Nanobody edits at the interface with ribosomal protein uS9

A phenylalanine on a strand of the target, small ribosomal subunit protein uS9, marks this site. It sits among isoleucine, leucine, proline and valine residues, with polar loops nearby.

Target sequence: MAKDDRFIATGKRKRSVARVIILPGDGQISINDREIEEYFPRARHRTVVNSPLVATGYESNVNIKIRVHGGGISGQAGAVRHGIARALTEVDPELRPELKRRGFLTRDARAKERRKAGLKKARKRPQFSKR

Starting nanobody: QVQLVESGGGMVQPGGSLRLSCAASGFPFSFKNMSWVRRAPGKGPEWVSYIKLDGSEKIYADSVKGRFTISRDNAKNTLYLQMNSLKPEDTALYYCARNRGVSRTEFDYWGQGTQVTVSS

Structure prediction before any mutation:
């Protein structure tokens, strides 16, 4: 109440720029005054946007307000992901190693994620399924 | 650096009451769901109670339901556990624990604990 729990960061991908505001909340995401499903009707883009939240377990701990412009829709999803990841490091600095490892803190996360995904699939827990 | 510091433990007779506090620092407390976890002598950890980041949802283990009340003050970064009608089986080291995301069973930090001893 007496303290402002708002965290702000900018994300970028190609020509897309996203300004991301994170507040405590229950998982509501607004993009240019629209719901995430309305702004990103394709599940592929929603997965990109949600990926930093899922990776850190914050998807139900925050409300997120986003202004994004420029570029195409895929670039905008990447810019939003980048901005969310950067804002999350401000919310909780202990999230930085996981967000960095996943490549979410760089503008071109595709190259790092592709390399990491190969290693990450080898790190799947087939042992509770076995391994 | 995340810190969780529990206090308010002590010795009390059966039927008595204690109020535990947990002072949080080094992280944005109002963004985190929180729990109390206890460890009785020679036993593993037992989840006691959970509270949502805004205080809107509170959940209790069956063994404490009706006797314990969890609360939080986000302006003071403090978690509380009011323990009434204490029983000898409530004797344990009580930890303030920070939940990972929505999981009620995964914790990423807890403090050193505060001892609660219920005996005549």
């Amino acid at each position: 109440m007496a303290k402002d729990d708002r965290f702000i960061a900018t994300g970028k991908r190609k020509r897309s720029v996203a300004r991301v505001i994170i507040l405590p909340g229950d998982g509501q995401i607004s993009i240019n005054d629209r719901e995430i499903e309305e702004y990103f009707p394709r599940a592929r883009h929603r997965t990109v946007v949600n990926s930093p939240l899922v990776a850190t377990g914050y998807e139900s701990n925050v409300n997120i307000k986003i202004r994004v412009h420029g570029g195409g829709i895929s670039g905008q999803a990447g810019a939003v992901r980048h901005g969310i990841a950067r804002a999350l490091t401000e919310v909780d600095p202990e999230l930085r190693p996981e967000l960095k490892r996943r490549g979410f803190l760089t503008r071109d996360a595709r190259a790092k994620e592709r390399r990491k995904a190969g290693l990450k699939k080898a790190r799947k827990r087939p042992q509770f399924s076995k391994r | 650096q995340v810190q969780l510091v529990e206090s308010g433990g002590g010795m009390v007779q059966p039927g008595g009451s204690l109020r535990l506090s947990c002072a949080a620092s080094g992280f944005p407390f109002s963004f985190k769901n929180m729990s109390w976890v206890r460890r009785a002598p020679g036993k593993g950890p037992e989840w006691v109670s959970y509270i949502k980041l805004d205080g809107s949802e509170k959940i209790y283990a069956d063994s404490v339901k009706g006797r314990f009340t969890i609360s939080r003050d986000n302006a003071k970064n403090t978690l509380y556990l009011q323990m009434n009608s204490l029983k000898p089986e409530d004797t344990a080291l009580y930890y303030c624990a920070r939940n990972r995301g929505v999981s009620r069973t995964e914790f990423d930090y807890w403090g050193q604990g505060t001892q609660v001893t219920v005996s005549s």

The structures and binding outcomes here were all estimated by computation, and none was measured. Numbering runs sequentially along each chain, without an antibody scheme.

At the start, the binder's Phe31 in CDR1 lay against target Asp5, Phe7, Ile22, Leu23, Pro24, Val62 and Val91, with its backbone hydrogen-bonded to Asn61. Each round edited the best design so far, called the baseline.

Round 1 introduced S30M+V102S, and binding was predicted to improve greatly. Binder Met30 traded serine's hydrogen bond to target Asp5 for packing against Asp5, Phe7 and Pro24. In CDR3, Ser102 only grazed target Ser60, where valine had rested. Neither edit could be credited alone, and both entered the baseline.

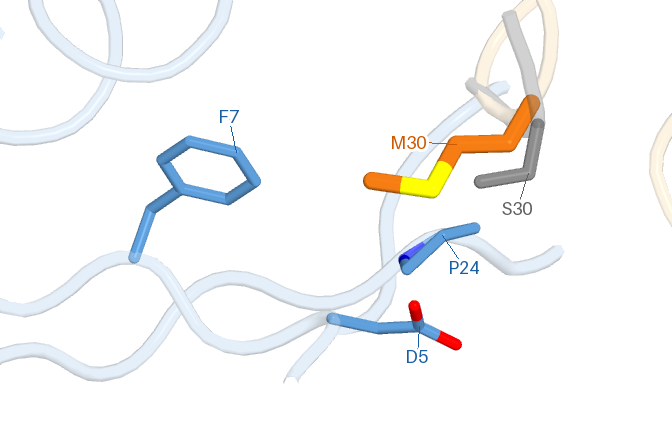
S30M beside target Asp5, Phe7 and Pro24, with the old side chain gray, the new one orange and target residues blue. Each close-up shows one of several predicted models, with close polar atoms joined by dashes; the description keeps to bonds found in a majority of the models.

In round 2, F31W+L53S sharply lowered predicted affinity. Trp31 kept most of the hydrophobic contacts and bonded to the target's Asp4 backbone, but lost the Asn61 hydrogen bond and the contact with Tyr58. In CDR2, Ser53 gave up leucine's packing against target Pro24, Gly25 and Asn61. The pair was dropped.

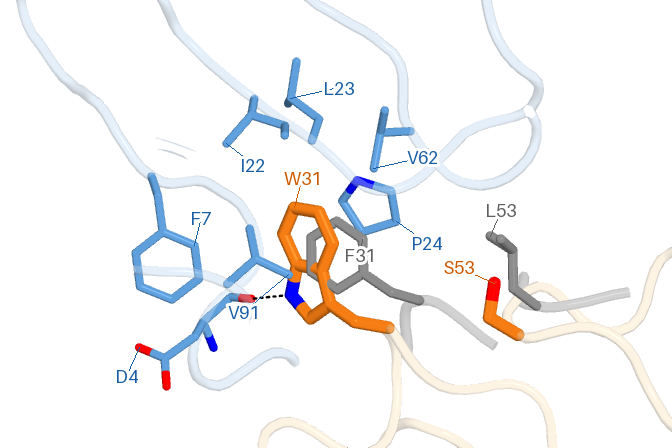
F31W+L53S with target Asp4, Phe7, Ile22, Leu23, Pro24, Val62 and Val91.

Round 3, F31W alone, appeared to compromise modelled binding severely. The Asn61 bond was again lost, the binder shifted, and its Pro28 left target Val91 and Asp92. The larger indole ring probably could not fit without displacing the loop, so Phe31 stayed.

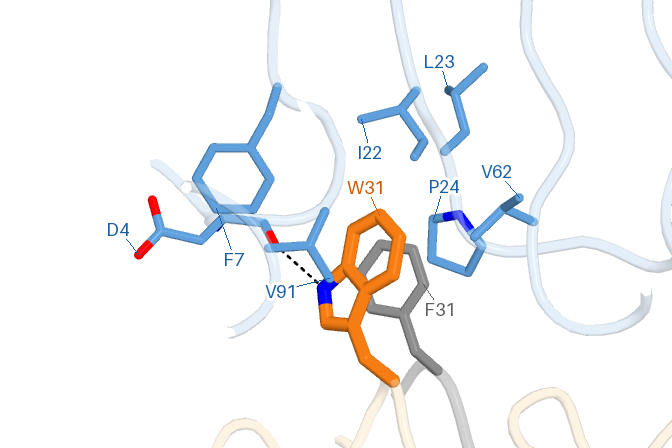
F31W among target Asp4, Phe7, Ile22, Pro24, Val62 and Val91.

With F31I+S102N in round 4, binding was expected to weaken greatly. The variant could not be placed reliably on the target, leaving no new contacts to interpret. Branched isoleucine may be a poor substitute for a flat ring, though Asn102 could also have contributed. Neither was kept.

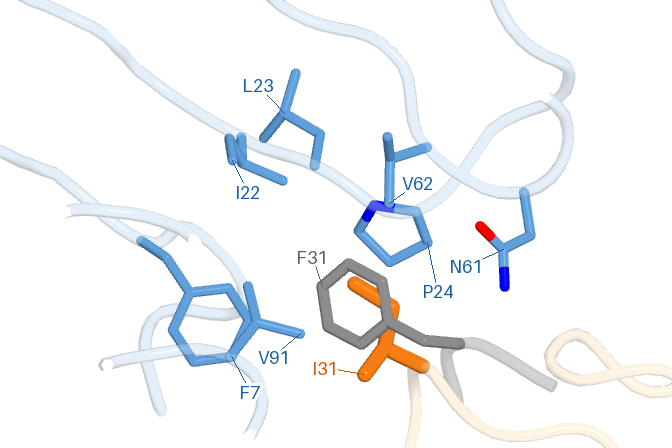
F31I with target Phe7, Ile22, Pro24, Asn61, Val62 and Val91.

Introducing G26R+K52G in round 5 cut predicted affinity steeply, and the baseline held. Binder Gly26 and Lys52 had only brushed target Glu94 and Asp26, respectively, and neither replacement made a consistent contact. The contacts did not explain so large a loss.

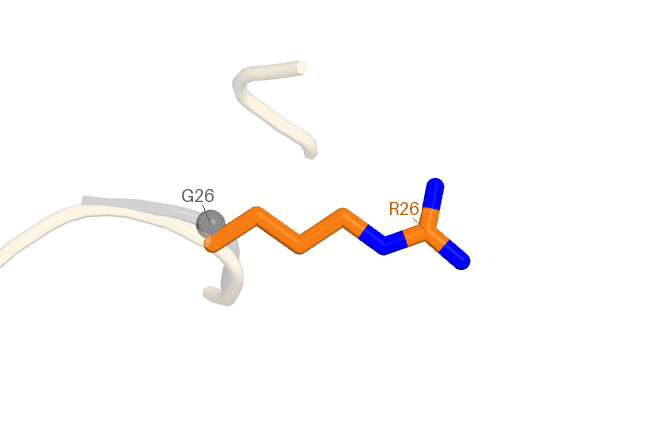
G26R, with the old binder laid onto the new pose and no target residue near enough to draw.

Round 6's P28T appeared to compromise computed binding and was set aside. Proline had rested against target Val91 and Asp92, whereas threonine lay against Phe7, and binder Lys32 stopped packing against target Tyr58. Proline's rigid ring may help hold CDR1 in shape.

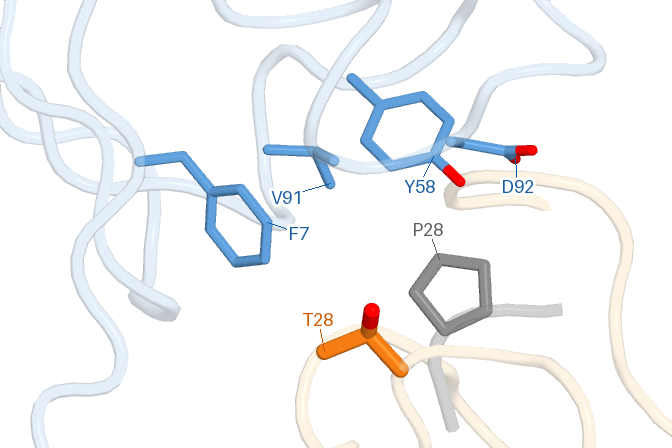
P28T near target Phe7, Tyr58, Val91 and Asp92.

When K32I+G101Y went in for round 7, binding was predicted to weaken. Ile32 could not make lysine's hydrogen bond to target Tyr58 and hardly reached that residue. Tyr101 added packing against target Gly57, which glycine had only skimmed. The lost polar contact may have outweighed that gain, and both edits were discarded.

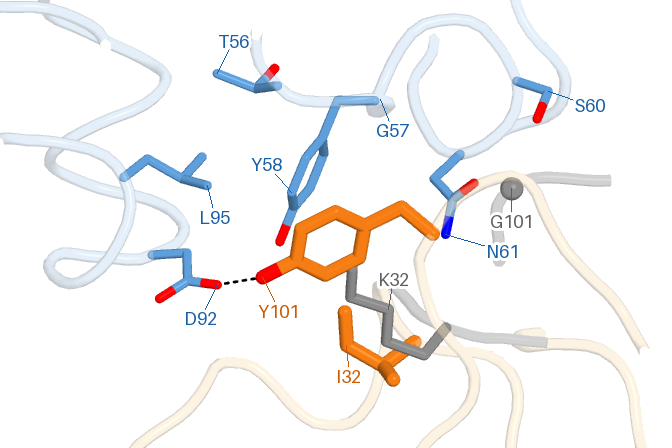
K32I+G101Y with target Thr56, Gly57, Tyr58, Ser60, Asn61 and Asp92.

In round 8, F31W+G101S greatly reduced modelled affinity and was rejected. Ser101 gained a hydrogen bond to the target's Thr56 backbone, but Trp31 again lost the Asn61 bond and the binder moved. Tryptophan alone had already done comparable harm, so the effect of Ser101 stayed unclear.

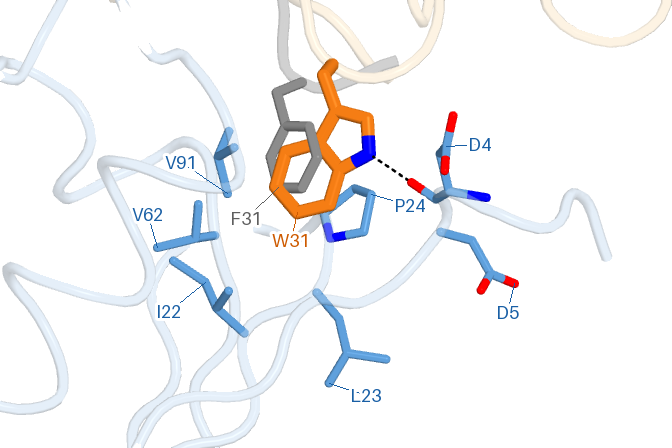
F31W beside target Asp4, Asp5, Ile22, Leu23, Pro24 and Val91.

Round 9 tried M30L+K32E, which appeared to impair predicted binding. Leu30 kept methionine's contacts with target Asp5 and Pro24 but missed Phe7. Glu32 still hydrogen-bonded to target Tyr58 without packing against it, and the pose shifted. An acid may be unwelcome near target Asp92, which had paired with Lys32 in the starting design. The baseline was unchanged.

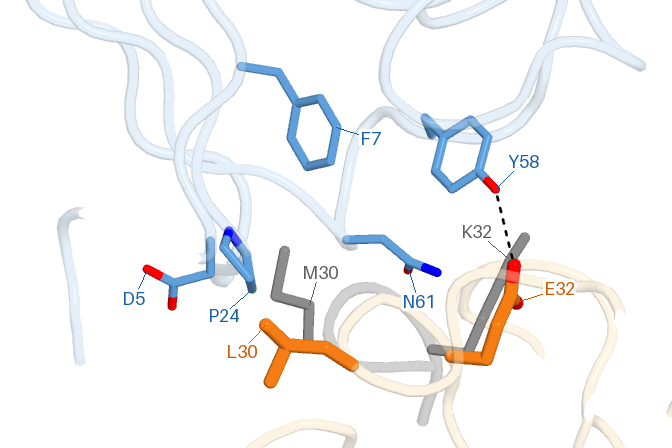
M30L+K32E with target Asp5, Phe7, Pro24, Tyr58 and Asn61.

With M30S+K52R in round 10, binding was expected to improve. Ser30 exchanged methionine's packing for the original hydrogen bond to target Asp5. Where Lys52 had scarcely met target Asp26, arginine lay against it and bonded to the backbone of Gly25 and Ser60, a job suited to its broad guanidinium group. The pose shifted, and binder Arg98 gained a salt bridge to target Asp92. Both edits were carried forward, their separate shares unknown.

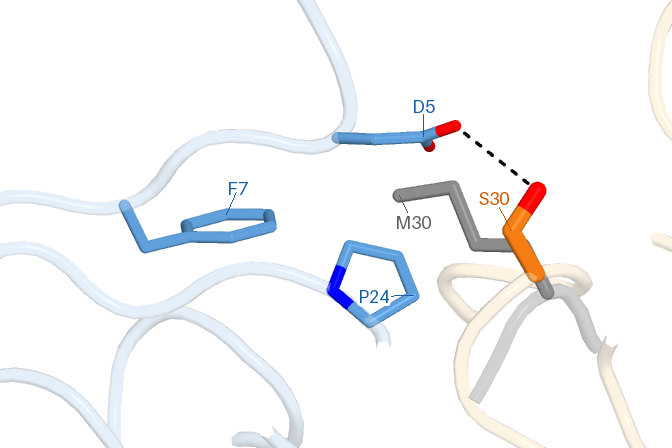
M30S next to target Asp5, Phe7 and Pro24.

Introducing S30R+S102T in round 11 lowered computed affinity drastically. Arg30 replaced serine's hydrogen bond with a salt bridge to target Asp5, and also reached Pro24 and the Asp4 backbone. However, Ser102 had by now formed hydrogen bonds to the target's Gly57 backbone, and Thr102 lost them, leaning on Ser60 instead. Binder Gly101 also lost its backbone bond to target Asn61. The cost may have come from CDR3, and neither edit was retained.

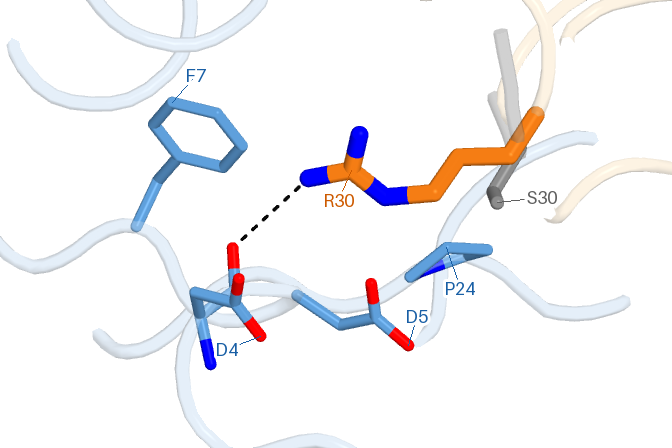
S30R near target Asp4, Asp5, Phe7 and Pro24.

Round 12's P28I+S102L appeared to damage modelled binding badly and was dropped. The binder adopted a different pose, with Ile28 against target Asp5, Phe7 and Pro24, away from proline's partner Val91. Leu102 abandoned the Gly57 bonds for target Thr56, Leu95 and Glu98. The new packing apparently could not replace the old arrangement.

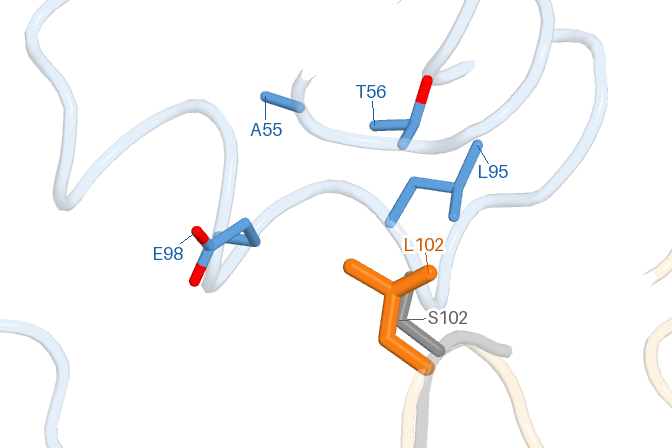
S102L with target Ala55, Thr56, Leu95 and Glu98, the old binder laid onto the new pose.

When round 13 introduced R52T, binding was predicted to weaken. Threonine made no lasting contact, forfeiting arginine's bonds to target Gly25 and Ser60. The binder shifted, and CDR3 lost hydrogen bonds to target Asn61 and Gly57. This single edit suggested that arginine's reach helped seat the neighbouring loop too, and Arg52 stayed.

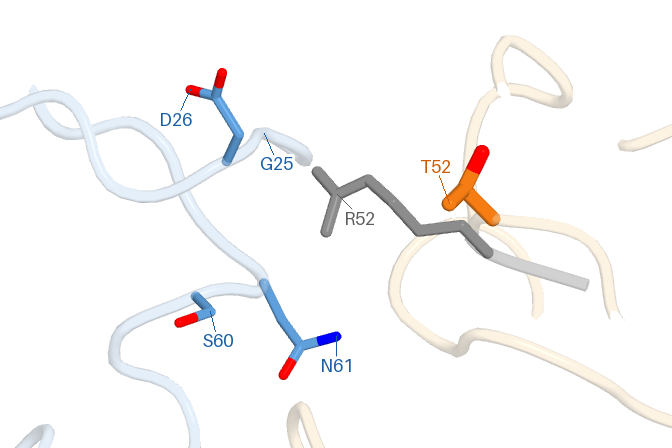
R52T beside target Gly25, Asp26, Ser60 and Asn61.

In round 14, F31N+N33H sharply reduced expected affinity and was discarded. No dependable pose emerged. Small, polar Asn31 would presumably cover the hydrophobic patch poorly, though the change at binder Asn33, formerly in faint contact with target Asn61, was not tested separately.

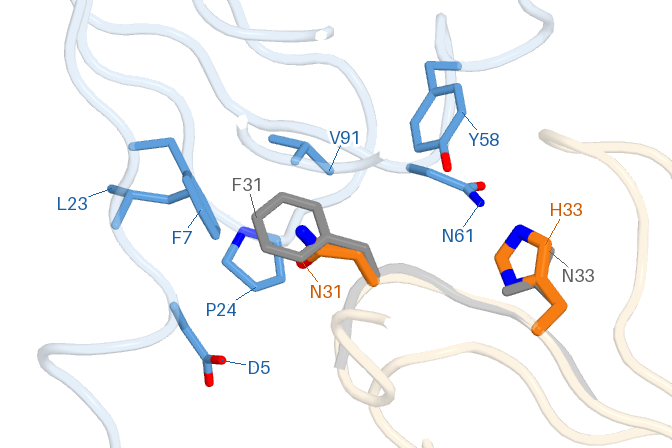
F31N+N33H laid onto the earlier design's pose, with target Phe7, Leu23, Pro24, Tyr58, Asn61 and Val91.

Round 15's S30D appeared to boost predicted binding. Serine's hydrogen bond to target Asp5 gave way to a salt bridge with Arg6 and packing against Pro24, while binder Phe31 lost touch with Asp5. Pairing with the positive Arg6 was the likely benefit, and Asp30 joined the baseline.

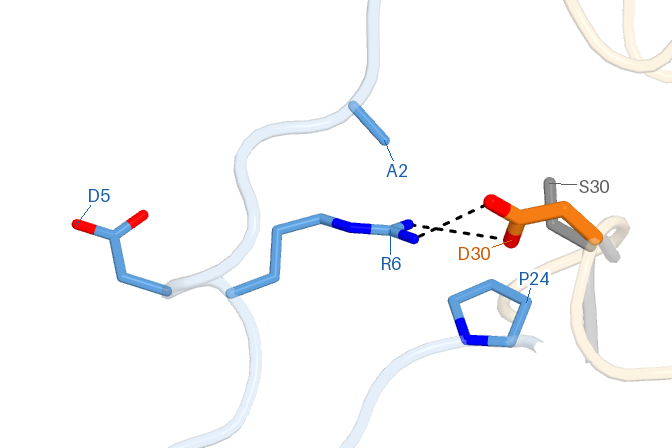
S30D with target Ala2, Asp5, Arg6 and Pro24.

With L53Y in round 16, binding was computed to weaken greatly. Leucine had rested against target Asn61, while the tyrosine variant had no trustworthy placement. The ring may have been too bulky, but no contacts were available to confirm that. Leu53 stayed.

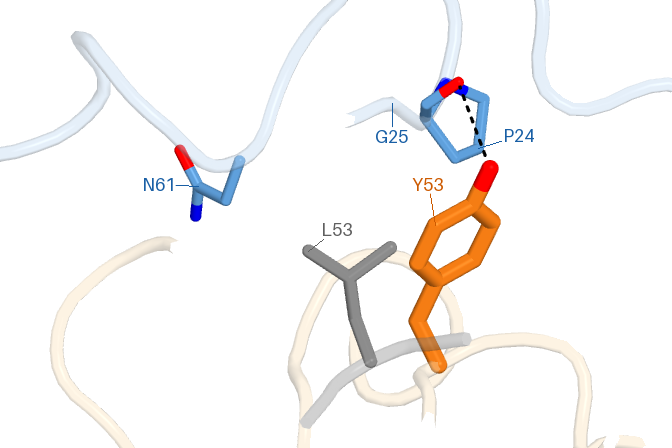
L53Y near target Pro24, Gly25 and Asn61.

The best design overall came from round 15. It differed from the start by S30D+K52R+V102S and was predicted to bind far better, with a confidently modelled interface.

Final nanobody: QVQLVESGGGMVQPGGSLRLSCAASGFPFDFKNMSWVRRAPGKGPEWVSYIRLDGSEKIYADSVKGRFTISRDNAKNTLYLQMNSLKPEDTALYYCARNRGSSRTEFDYWGQGTQVTVSS

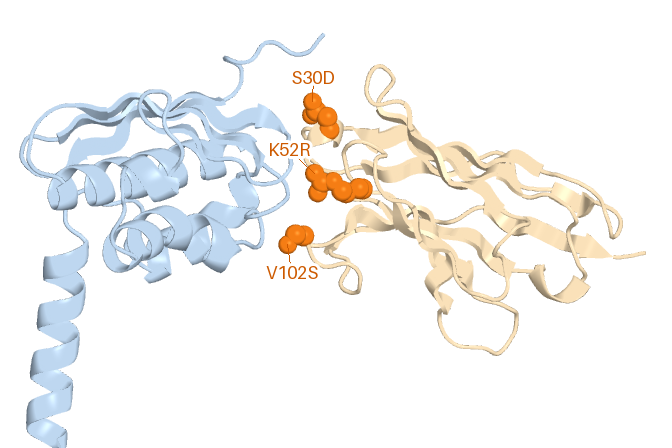
The final complex, with the target pale blue, the binder pale orange and the S30D+K52R+V102S side chains as orange spheres.

For this target, the predictions favored a binder built around Phe31, its ring on the patch formed by target Phe7, Ile22, Leu23, Pro24, Val62 and Val91. Beside it they favored rigid Pro28, acidic Asp30 facing target Arg6, and basic Lys32 reaching target Tyr58 and Asp92. Long Arg52 and small, polar Ser102 bonded to the target's loop backbone, while Leu53 and Gly101 met its Asn61. Binder Arg98 and Tyr109, never varied, engaged target Asp92 and Glu94.

The clearest edits to avoid, each predicted to hurt on its own, were F31W, L53Y, P28T and R52T. Nonaromatic residues at binder position 31, replacements for Lys32 and side chains larger than serine at 102 also fared poorly, though only paired edits tested them.